# Minibinder variants against a GIY-YIG nuclease family protein

Target, a GIY-YIG nuclease family protein: MEFTLYILECADGSFYIGHTDDLDKRMEQHDQGKGCVYTSTRRPLKLIHTQGFETRYEALTMERKLKGWSRAKKLAYMAGNWDALGALAKGKHQHQR

Starting binder: SLFERYGLSEDPDELRAQAREFYEEHGIDAPEEMTDRAVILAAMTQAYEEKGSEEAAEEIGRALATSPEQREIVRMFLEGLRAYIASQQQ

The two are predicted to dock like this:
Amino acid sequence: MEFTLYILECADGSFYIGHTDDLDKRMEQHDQGKGCVYTSTRRPLKLIHTQGFETRYEALTMERKLKGWSRAKKLAYMAGNWDALGALAKGKHQHQR
Amino acid sequence: SLFERYGLSEDPDELRAQAREFYEEHGIDAPEEMTDRAVILAAMTQAYEEKGSEEAAEEIGRALATSPEQREIVRMFLEGLRAYIASQQQ
């Protein structure tokens, strides 16, 4: 896989989602406060999830999708819990949100 | 007021609501609990984004921090922001 989607847990408990073609280098940048304003100001950071993709387009598409999901859906996705992810989607339809 | 200069409310409940909106607007999953840490970090980031200056973030952080723990949150934010700014000078 040439591109990696990653999720960081920031010190304030928020999740930062990005993608890269060099995970080791990008994690070093974030840890040194060189990644971006958001993560430099919310250290320490914890890498909590990665997923590989063949293309940047696929990684970016998943990144956009995850950013639109609730925290519960993100947690289910990271755990690989497809049953819980499906139940959360059905719950939305049942409650007319 | 100082808070109004950066689009922030002096009312604690409204400031917490603004912090939640900040996380949503940036496509970042807000913490499950909107703690003082989460609120302070959002407000300082918004102040920095509004004026583009470390001084703006510092003014807001100092106004919000009333405990040693909260002052440490502000200190760490400013050290992180300085590291990022310094890295962009290369």
């Amino acid at each position: 896989m040439e591109f990696t989607l990653y999720i960081l847990e920031c010190a304030d408990g928020s999740f930062y989602i990005g993608h890269t073609d060099d995970l080791d280098k990008r994690m070093e940048q974030h840890d040194q406060g060189k990644g971006c304003v958001y993560t430099s100001t919310r250290r320490p950071l914890k890498l909590i999830h990665t997923q590989g993709f063949e293309t940047r387009y696929e990684a970016l598409t998943m990144e956009r999708k995850l950013k639109g999901w609730s925290r519960a859906k993100k947690l289910a996705y990271m755990a690989g819990n497809w049953d819980a992810l499906g139940a959360l989607a059905k719950g939305k339809h049942q409650h007319q949100r | 007021s100082l808070f109004e200069r950066y689009g922030l409310s002096e009312d604690p409940d409204e400031l917490r609501a603004q912090a939640r909106e900040f996380y949503e607007e940036h496509g970042i999953d807000a913490p499950e609990e909107m703690t003082d840490r989460a609120v302070i970090l959002a407000a300082m980031t918004q102040a920095y984004e509004e004026k583009g200056s470390e001084e703006a973030a510092e003014e807001i952080g100092r106004a919000l921090a009333t405990s040693p723990e909260q002052r440490e949150i502000v200190r760490m934010f400013l050290e992180g922001l300085r590291a990022y700014i310094a890295s962009q000078q290369q």

Every structure and binding outcome described here is a computational prediction, and none has been measured.

1. G80->A, in helix 5 of the binder, gives lower predicted affinity than the starting design, which remains the incumbent. The backbone of G80 hydrogen-bonds to target S40, whereas the alanine variant cannot be placed reliably on the target. The helix may approach so closely here that even a methyl group gets in the way.

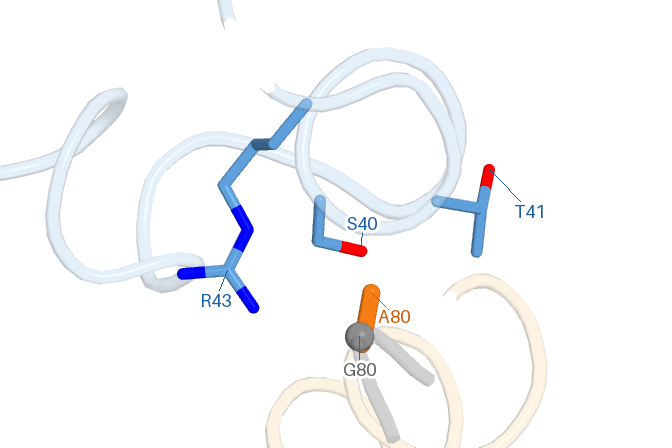
G80->A laid onto the earlier design's pose near target S40, T41 and R43, with the old side chain gray, the new one orange and target residues blue. Each close-up shows one of several predicted models, with close polar atoms joined by dashes; the text follows the consensus of the predictions, so the two can differ.

2. T45->Q, in helix 3, leaves predicted affinity about the same. Threonine only grazes target R42, while the longer glutamine hydrogen-bonds to it and rests against target V37 and Y38. The added contacts bring no evident benefit, perhaps because ordering a flexible side chain offsets them. The incumbent keeps T45.

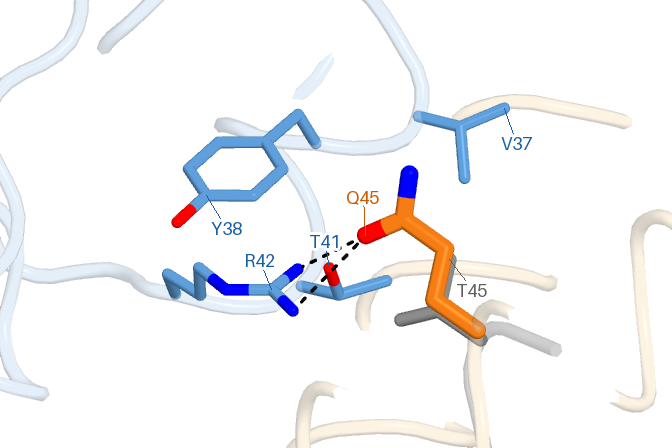
T45->Q beside target V37, Y38, T41 and R42.

3. With Y6->F in helix 1, predicted affinity is essentially unchanged. Neither ring makes a lasting contact with the target, so the hydroxyl that distinguishes them probably has little bearing on the interface. The replacement is not carried forward.

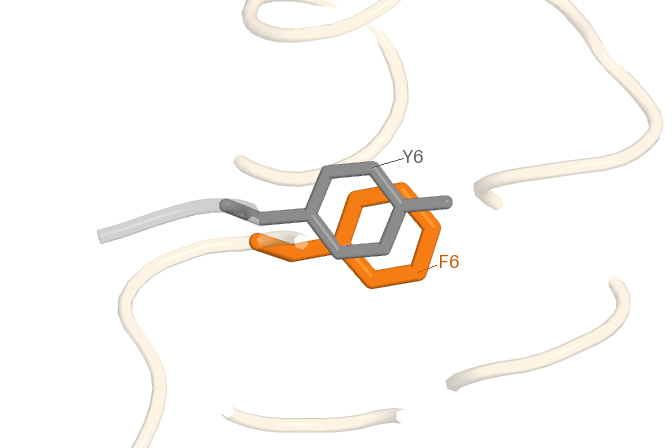
Y6->F, with no target residue near enough to be drawn.

4. L41->K, in helix 3, lowers predicted affinity. Leucine lies against target R42, but with lysine the model finds no dependable arrangement of the complex. A positive charge placed next to an arginine is a plausible cause, though there are no reliable new contacts to confirm it. The incumbent stands.

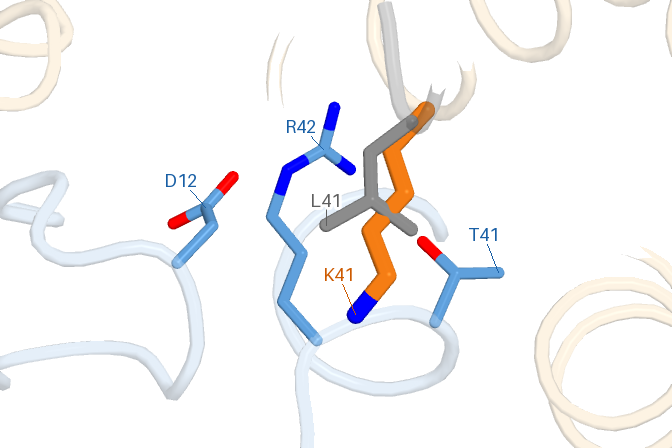
L41->K near target D12, T41 and R42.

5. For L81->F, in helix 5, predicted affinity is lower. L81 makes a hydrophobic contact with target V37, and the phenylalanine variant has no well-defined binding position. Since both side chains are nonpolar, the size or rigid shape of the ring is the likelier problem. Leucine stays.

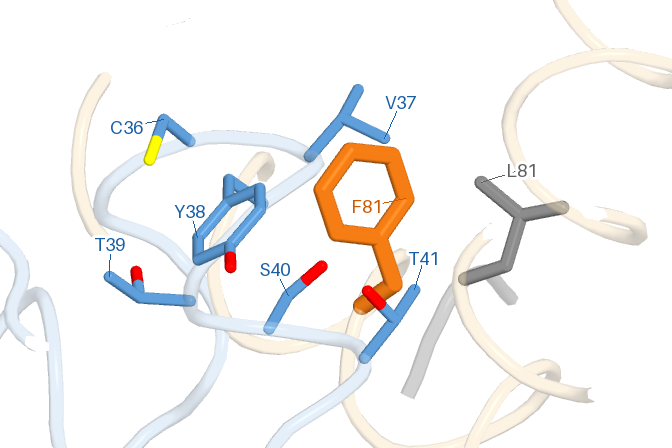
L81->F laid onto the earlier design's pose, alongside target C36 through T41.

6. L41->N, in helix 3, gives higher predicted affinity. Asparagine keeps the contact that leucine has with target R42 and adds a hydrogen bond to that residue from its own backbone. Binder R37 also comes to rest against target A11. A compact, neutral, polar side chain may suit the charged surroundings of target D12 and R42 better than either leucine or lysine. This variant becomes the incumbent.

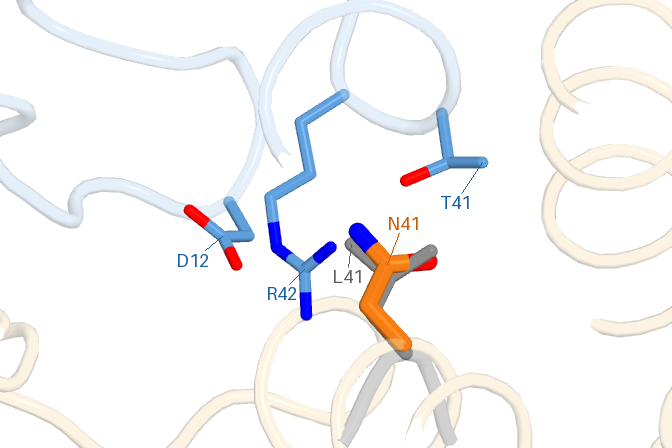
L41->N with target D12, T41 and R42.

7. With I28->A, in the loop after helix 2, predicted affinity is higher than the incumbent's. Alanine still touches target Y38, as isoleucine does, and the differences appear elsewhere. Binder Y23 gains contact with target S14, and binder N41 now meets target D12 and hydrogen-bonds to it, while the backbone hydrogen bond between binder Y84 and target G33 disappears. The smaller side chain may let the binder settle closer to target D12 and S14. The new incumbent carries both A28 and N41.

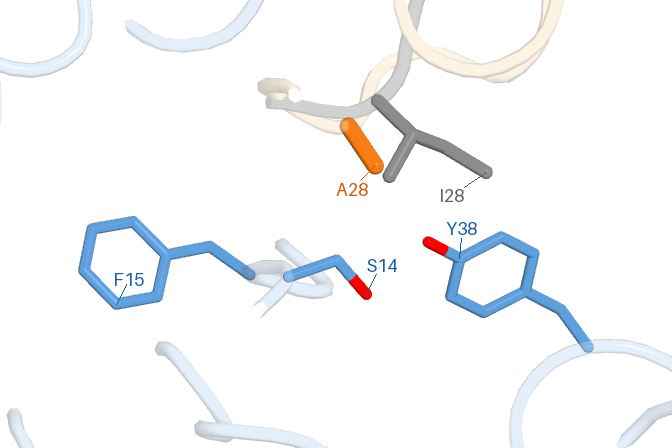
I28->A beside target S14, F15 and Y38.

8. L81->I, in helix 5, makes no clear difference to predicted affinity. In the incumbent, leucine sits against target T41, whereas isoleucine only brushes target S40 and T41. The hydrogen bond from binder N41 to target D12 is also lost. An aliphatic side chain of the same size appears tolerable even with looser contact. L81 is retained.

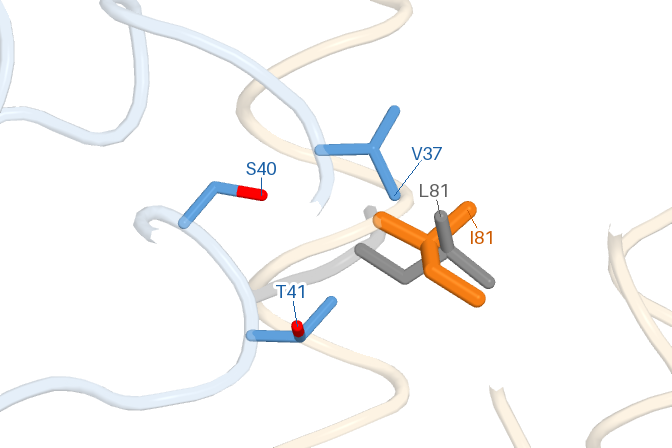
L81->I near target V37, S40 and T41.

9. D29->E, in the loop after helix 2, leaves predicted affinity level with the incumbent's. Aspartate contacts target R71 and K74, with a hydrogen bond to the R71 backbone and a salt bridge to K74. Glutamate forms salt bridges with both, touches target F15 and pairs with it backbone to backbone. Elsewhere, binder R37 moves its hydrogen bond from the backbone of target A11 to that of R43, binder Y84 gains contacts with target G33 and G35, and binder L81 leaves target T41. Gains and losses may cancel, and either acid seems to suit this basic patch. D29 stays.

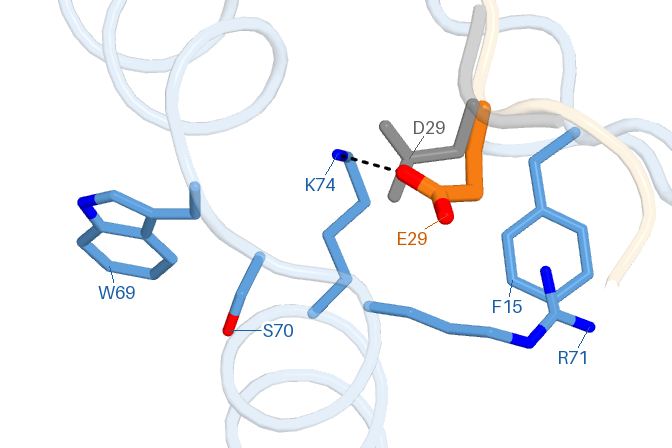
D29->E among target F15, W69, S70, R71 and K74.

10. A38->H, in helix 3, results in lower predicted affinity. Both side chains make only glancing contact with target D12. Farther away, binder H26 takes over from A28 against target Y38, binder A30 loses its backbone hydrogen bond to target R71, and binder P31 leaves target G13, although binder Y84 regains its backbone bond to target G33. The larger residue may disturb the binder's loop indirectly, since its own contacts do not explain the result. The incumbent keeps A38.

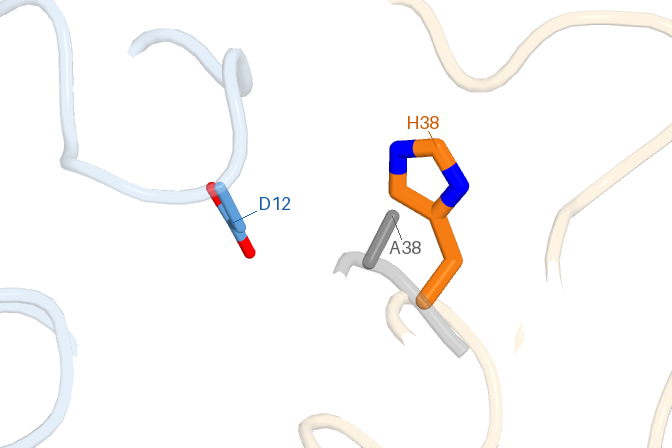
A38->H next to target D12.

11. With L81->K in helix 5, predicted affinity is much lower. Leucine's contact with target T41 gives way to marginal contacts with target V37, S40 and T41. Binder R37 and N41 lose their hydrogen bonds to target A11 and D12, respectively, while binder Y84 picks up target G35. Isoleucine also fits loosely here without a penalty, so the likely cost is an unpaired charge in a partly nonpolar site. The variant is dropped.

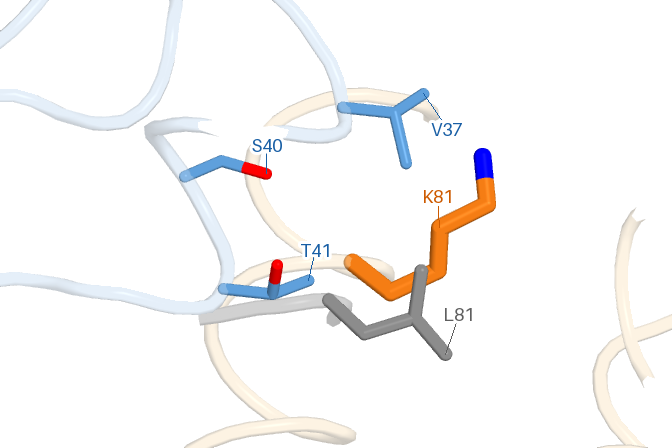
L81->K facing target V37, S40 and T41.

12. S87->E, in helix 5, lowers predicted affinity. Glutamate keeps serine's contact with target K34 and adds a salt bridge, but binder Y84 no longer lies against that lysine. Binder N41 loses its hydrogen bond to target D12, and binder R37 switches from the backbone of target A11 to that of R43. A probably exposed salt bridge may be a poor exchange for aromatic packing along the lysine side chain. S87 remains.

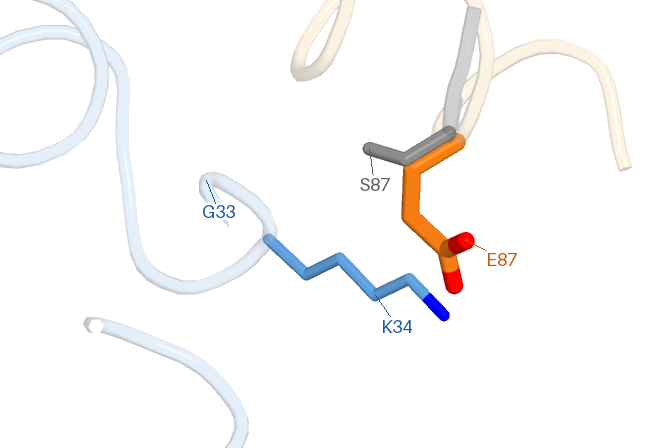
S87->E beside target G33 and K34.

13. For G80->D, in helix 5, predicted affinity is lower. Aspartate touches target S40 and T41 and forms a salt bridge with target R43, but glycine's backbone hydrogen bond to S40 is gone. Binder Y23 and A28 give up target Y38 to binder H26, and binder D29 loses its packing against target K74. As with alanine, a side chain here may push the helix away, at a cost that the charge pair does not repay. The incumbent is unchanged.

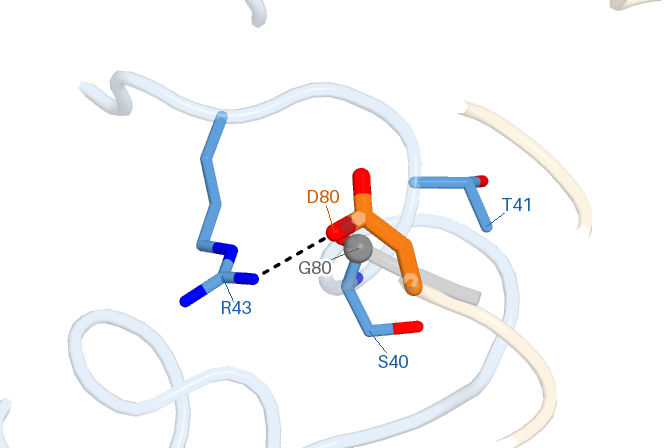
G80->D with target S40, T41 and R43.

14. N41->F, in helix 3, makes predicted affinity much lower. Phenylalanine preserves the contacts with target D12 and R42 and the backbone hydrogen bond to R42, but its ring cannot hydrogen-bond to D12. That bond also disappears in variant 8 without harm, so its loss alone is unlikely to explain so large a drop. A bulky nonpolar ring may additionally shield these charged residues from water. N41 is kept.

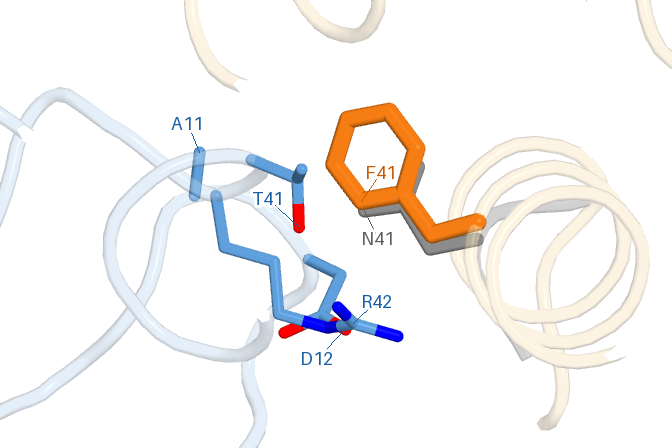
N41->F near target A11, D12, T41 and R42.

15. T45->I, in helix 3, gives far lower predicted affinity. In the incumbent, threonine hydrogen-bonds to target R42, while the isoleucine variant yields no trustworthy model of the complex. Isoleucine is branched like threonine but is bulkier and lacks the hydroxyl. Since the larger glutamine is tolerated in the starting design, lost polarity seems a better explanation than size alone. Threonine stays.

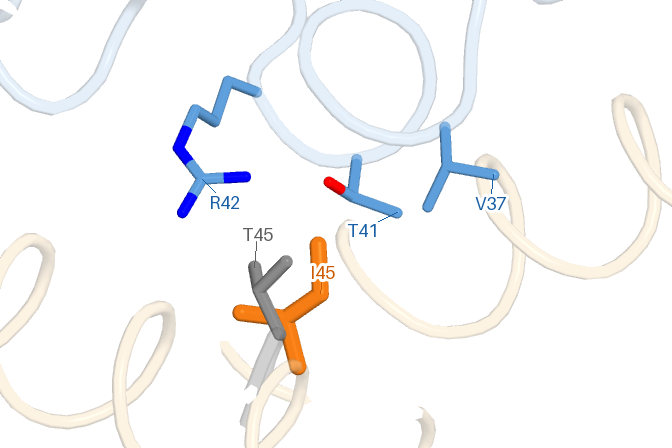
T45->I beside target V37, T41 and R42.

16. With F77->Q in helix 5, predicted affinity is much lower. The phenylalanine ring rests on target T41, and with glutamine the binder's placement becomes uncertain. The ring probably supplies a nonpolar surface that a flexible amide cannot, and it may also help hold the binder's helices together. The replacement is discarded.

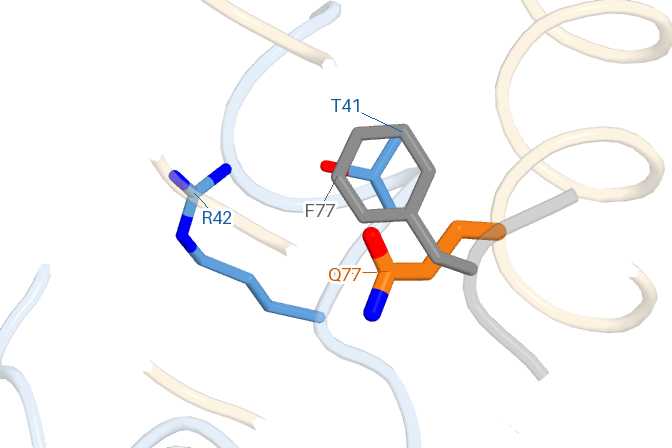
F77->Q near target T41 and R42.

17. G80->N, in helix 5, sharply lowers predicted affinity. Asparagine contacts target T41 and hydrogen-bonds to target R43, in place of glycine's backbone bond to target S40. Hydrogen bonds from binder A30, R37 and N41 to target R71, A11 and D12, respectively, are lost as well. Together with the alanine and aspartate variants, this suggests that there is little room for a side chain. The incumbent retains G80.

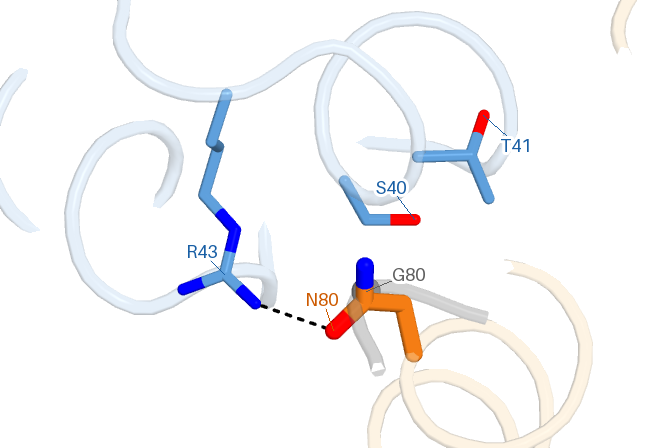
G80->N alongside target S40, T41 and R43.

18. For P31->H, in the loop before helix 3, predicted affinity is higher. Proline touches target G13 and S14, whereas histidine touches only G13. Binder D29 loses its packing against target K74, and binder R37 hydrogen-bonds to the backbone of target R43 instead of A11. These contacts do not explain the gain, though removing proline's backbone constraint may let the loop relax. This variant becomes the incumbent.

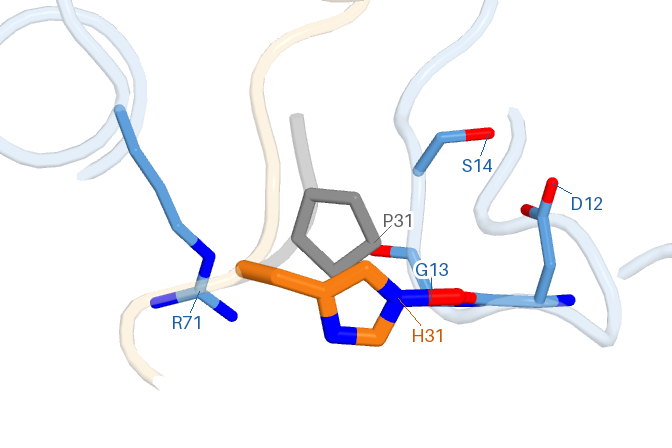
P31->H with target D12, G13, S14 and R71.

The best design overall combines I28->A, P31->H and L41->N. Its predicted affinity is much higher than that of the starting design, and its interface is modelled with confidence.

Final binder: SLFERYGLSEDPDELRAQAREFYEEHGADAHEEMTDRAVINAAMTQAYEEKGSEEAAEEIGRALATSPEQREIVRMFLEGLRAYIASQQQ

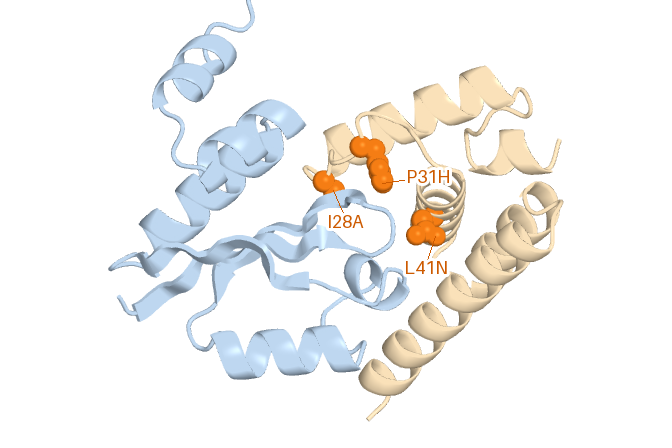
The whole final complex, with the target pale blue, the binder pale orange and the side chains that differ from the start as orange spheres.

The predictions favor a binder whose helix 5 lies close along the target stretch from K34 to T41. That calls for glycine at binder position 80, with its backbone bonded to target S40, phenylalanine at 77 against target T41, and a leucine-sized aliphatic residue at 81 near target V37 and T41. Binder Y84 covers target K34 through V37, and binder Y48 also meets V37, although no variant tests either tyrosine. At 87, serine is preferred to glutamate.

On helix 3, the predictions favor neutral polar side chains facing target D12 and R42: asparagine at 41 and threonine at 45, with glutamine tolerated at 45 in the starting design. Alanine is preferred to histidine at 38. In the preceding loop, they favor alanine at 28 beside target F15 and Y38, either acidic residue at 29 near target R71, and histidine over proline at 31 beside target G13.

The choices to avoid, by these predictions, are a side chain at 80, lysine or phenylalanine at 41 or 81, isoleucine at 45, and glutamine in place of the ring at 77. Extra salt bridges are no guarantee of improvement either: those introduced at 29, 80 and 87 each come with losses elsewhere in the interface, and none raises predicted affinity.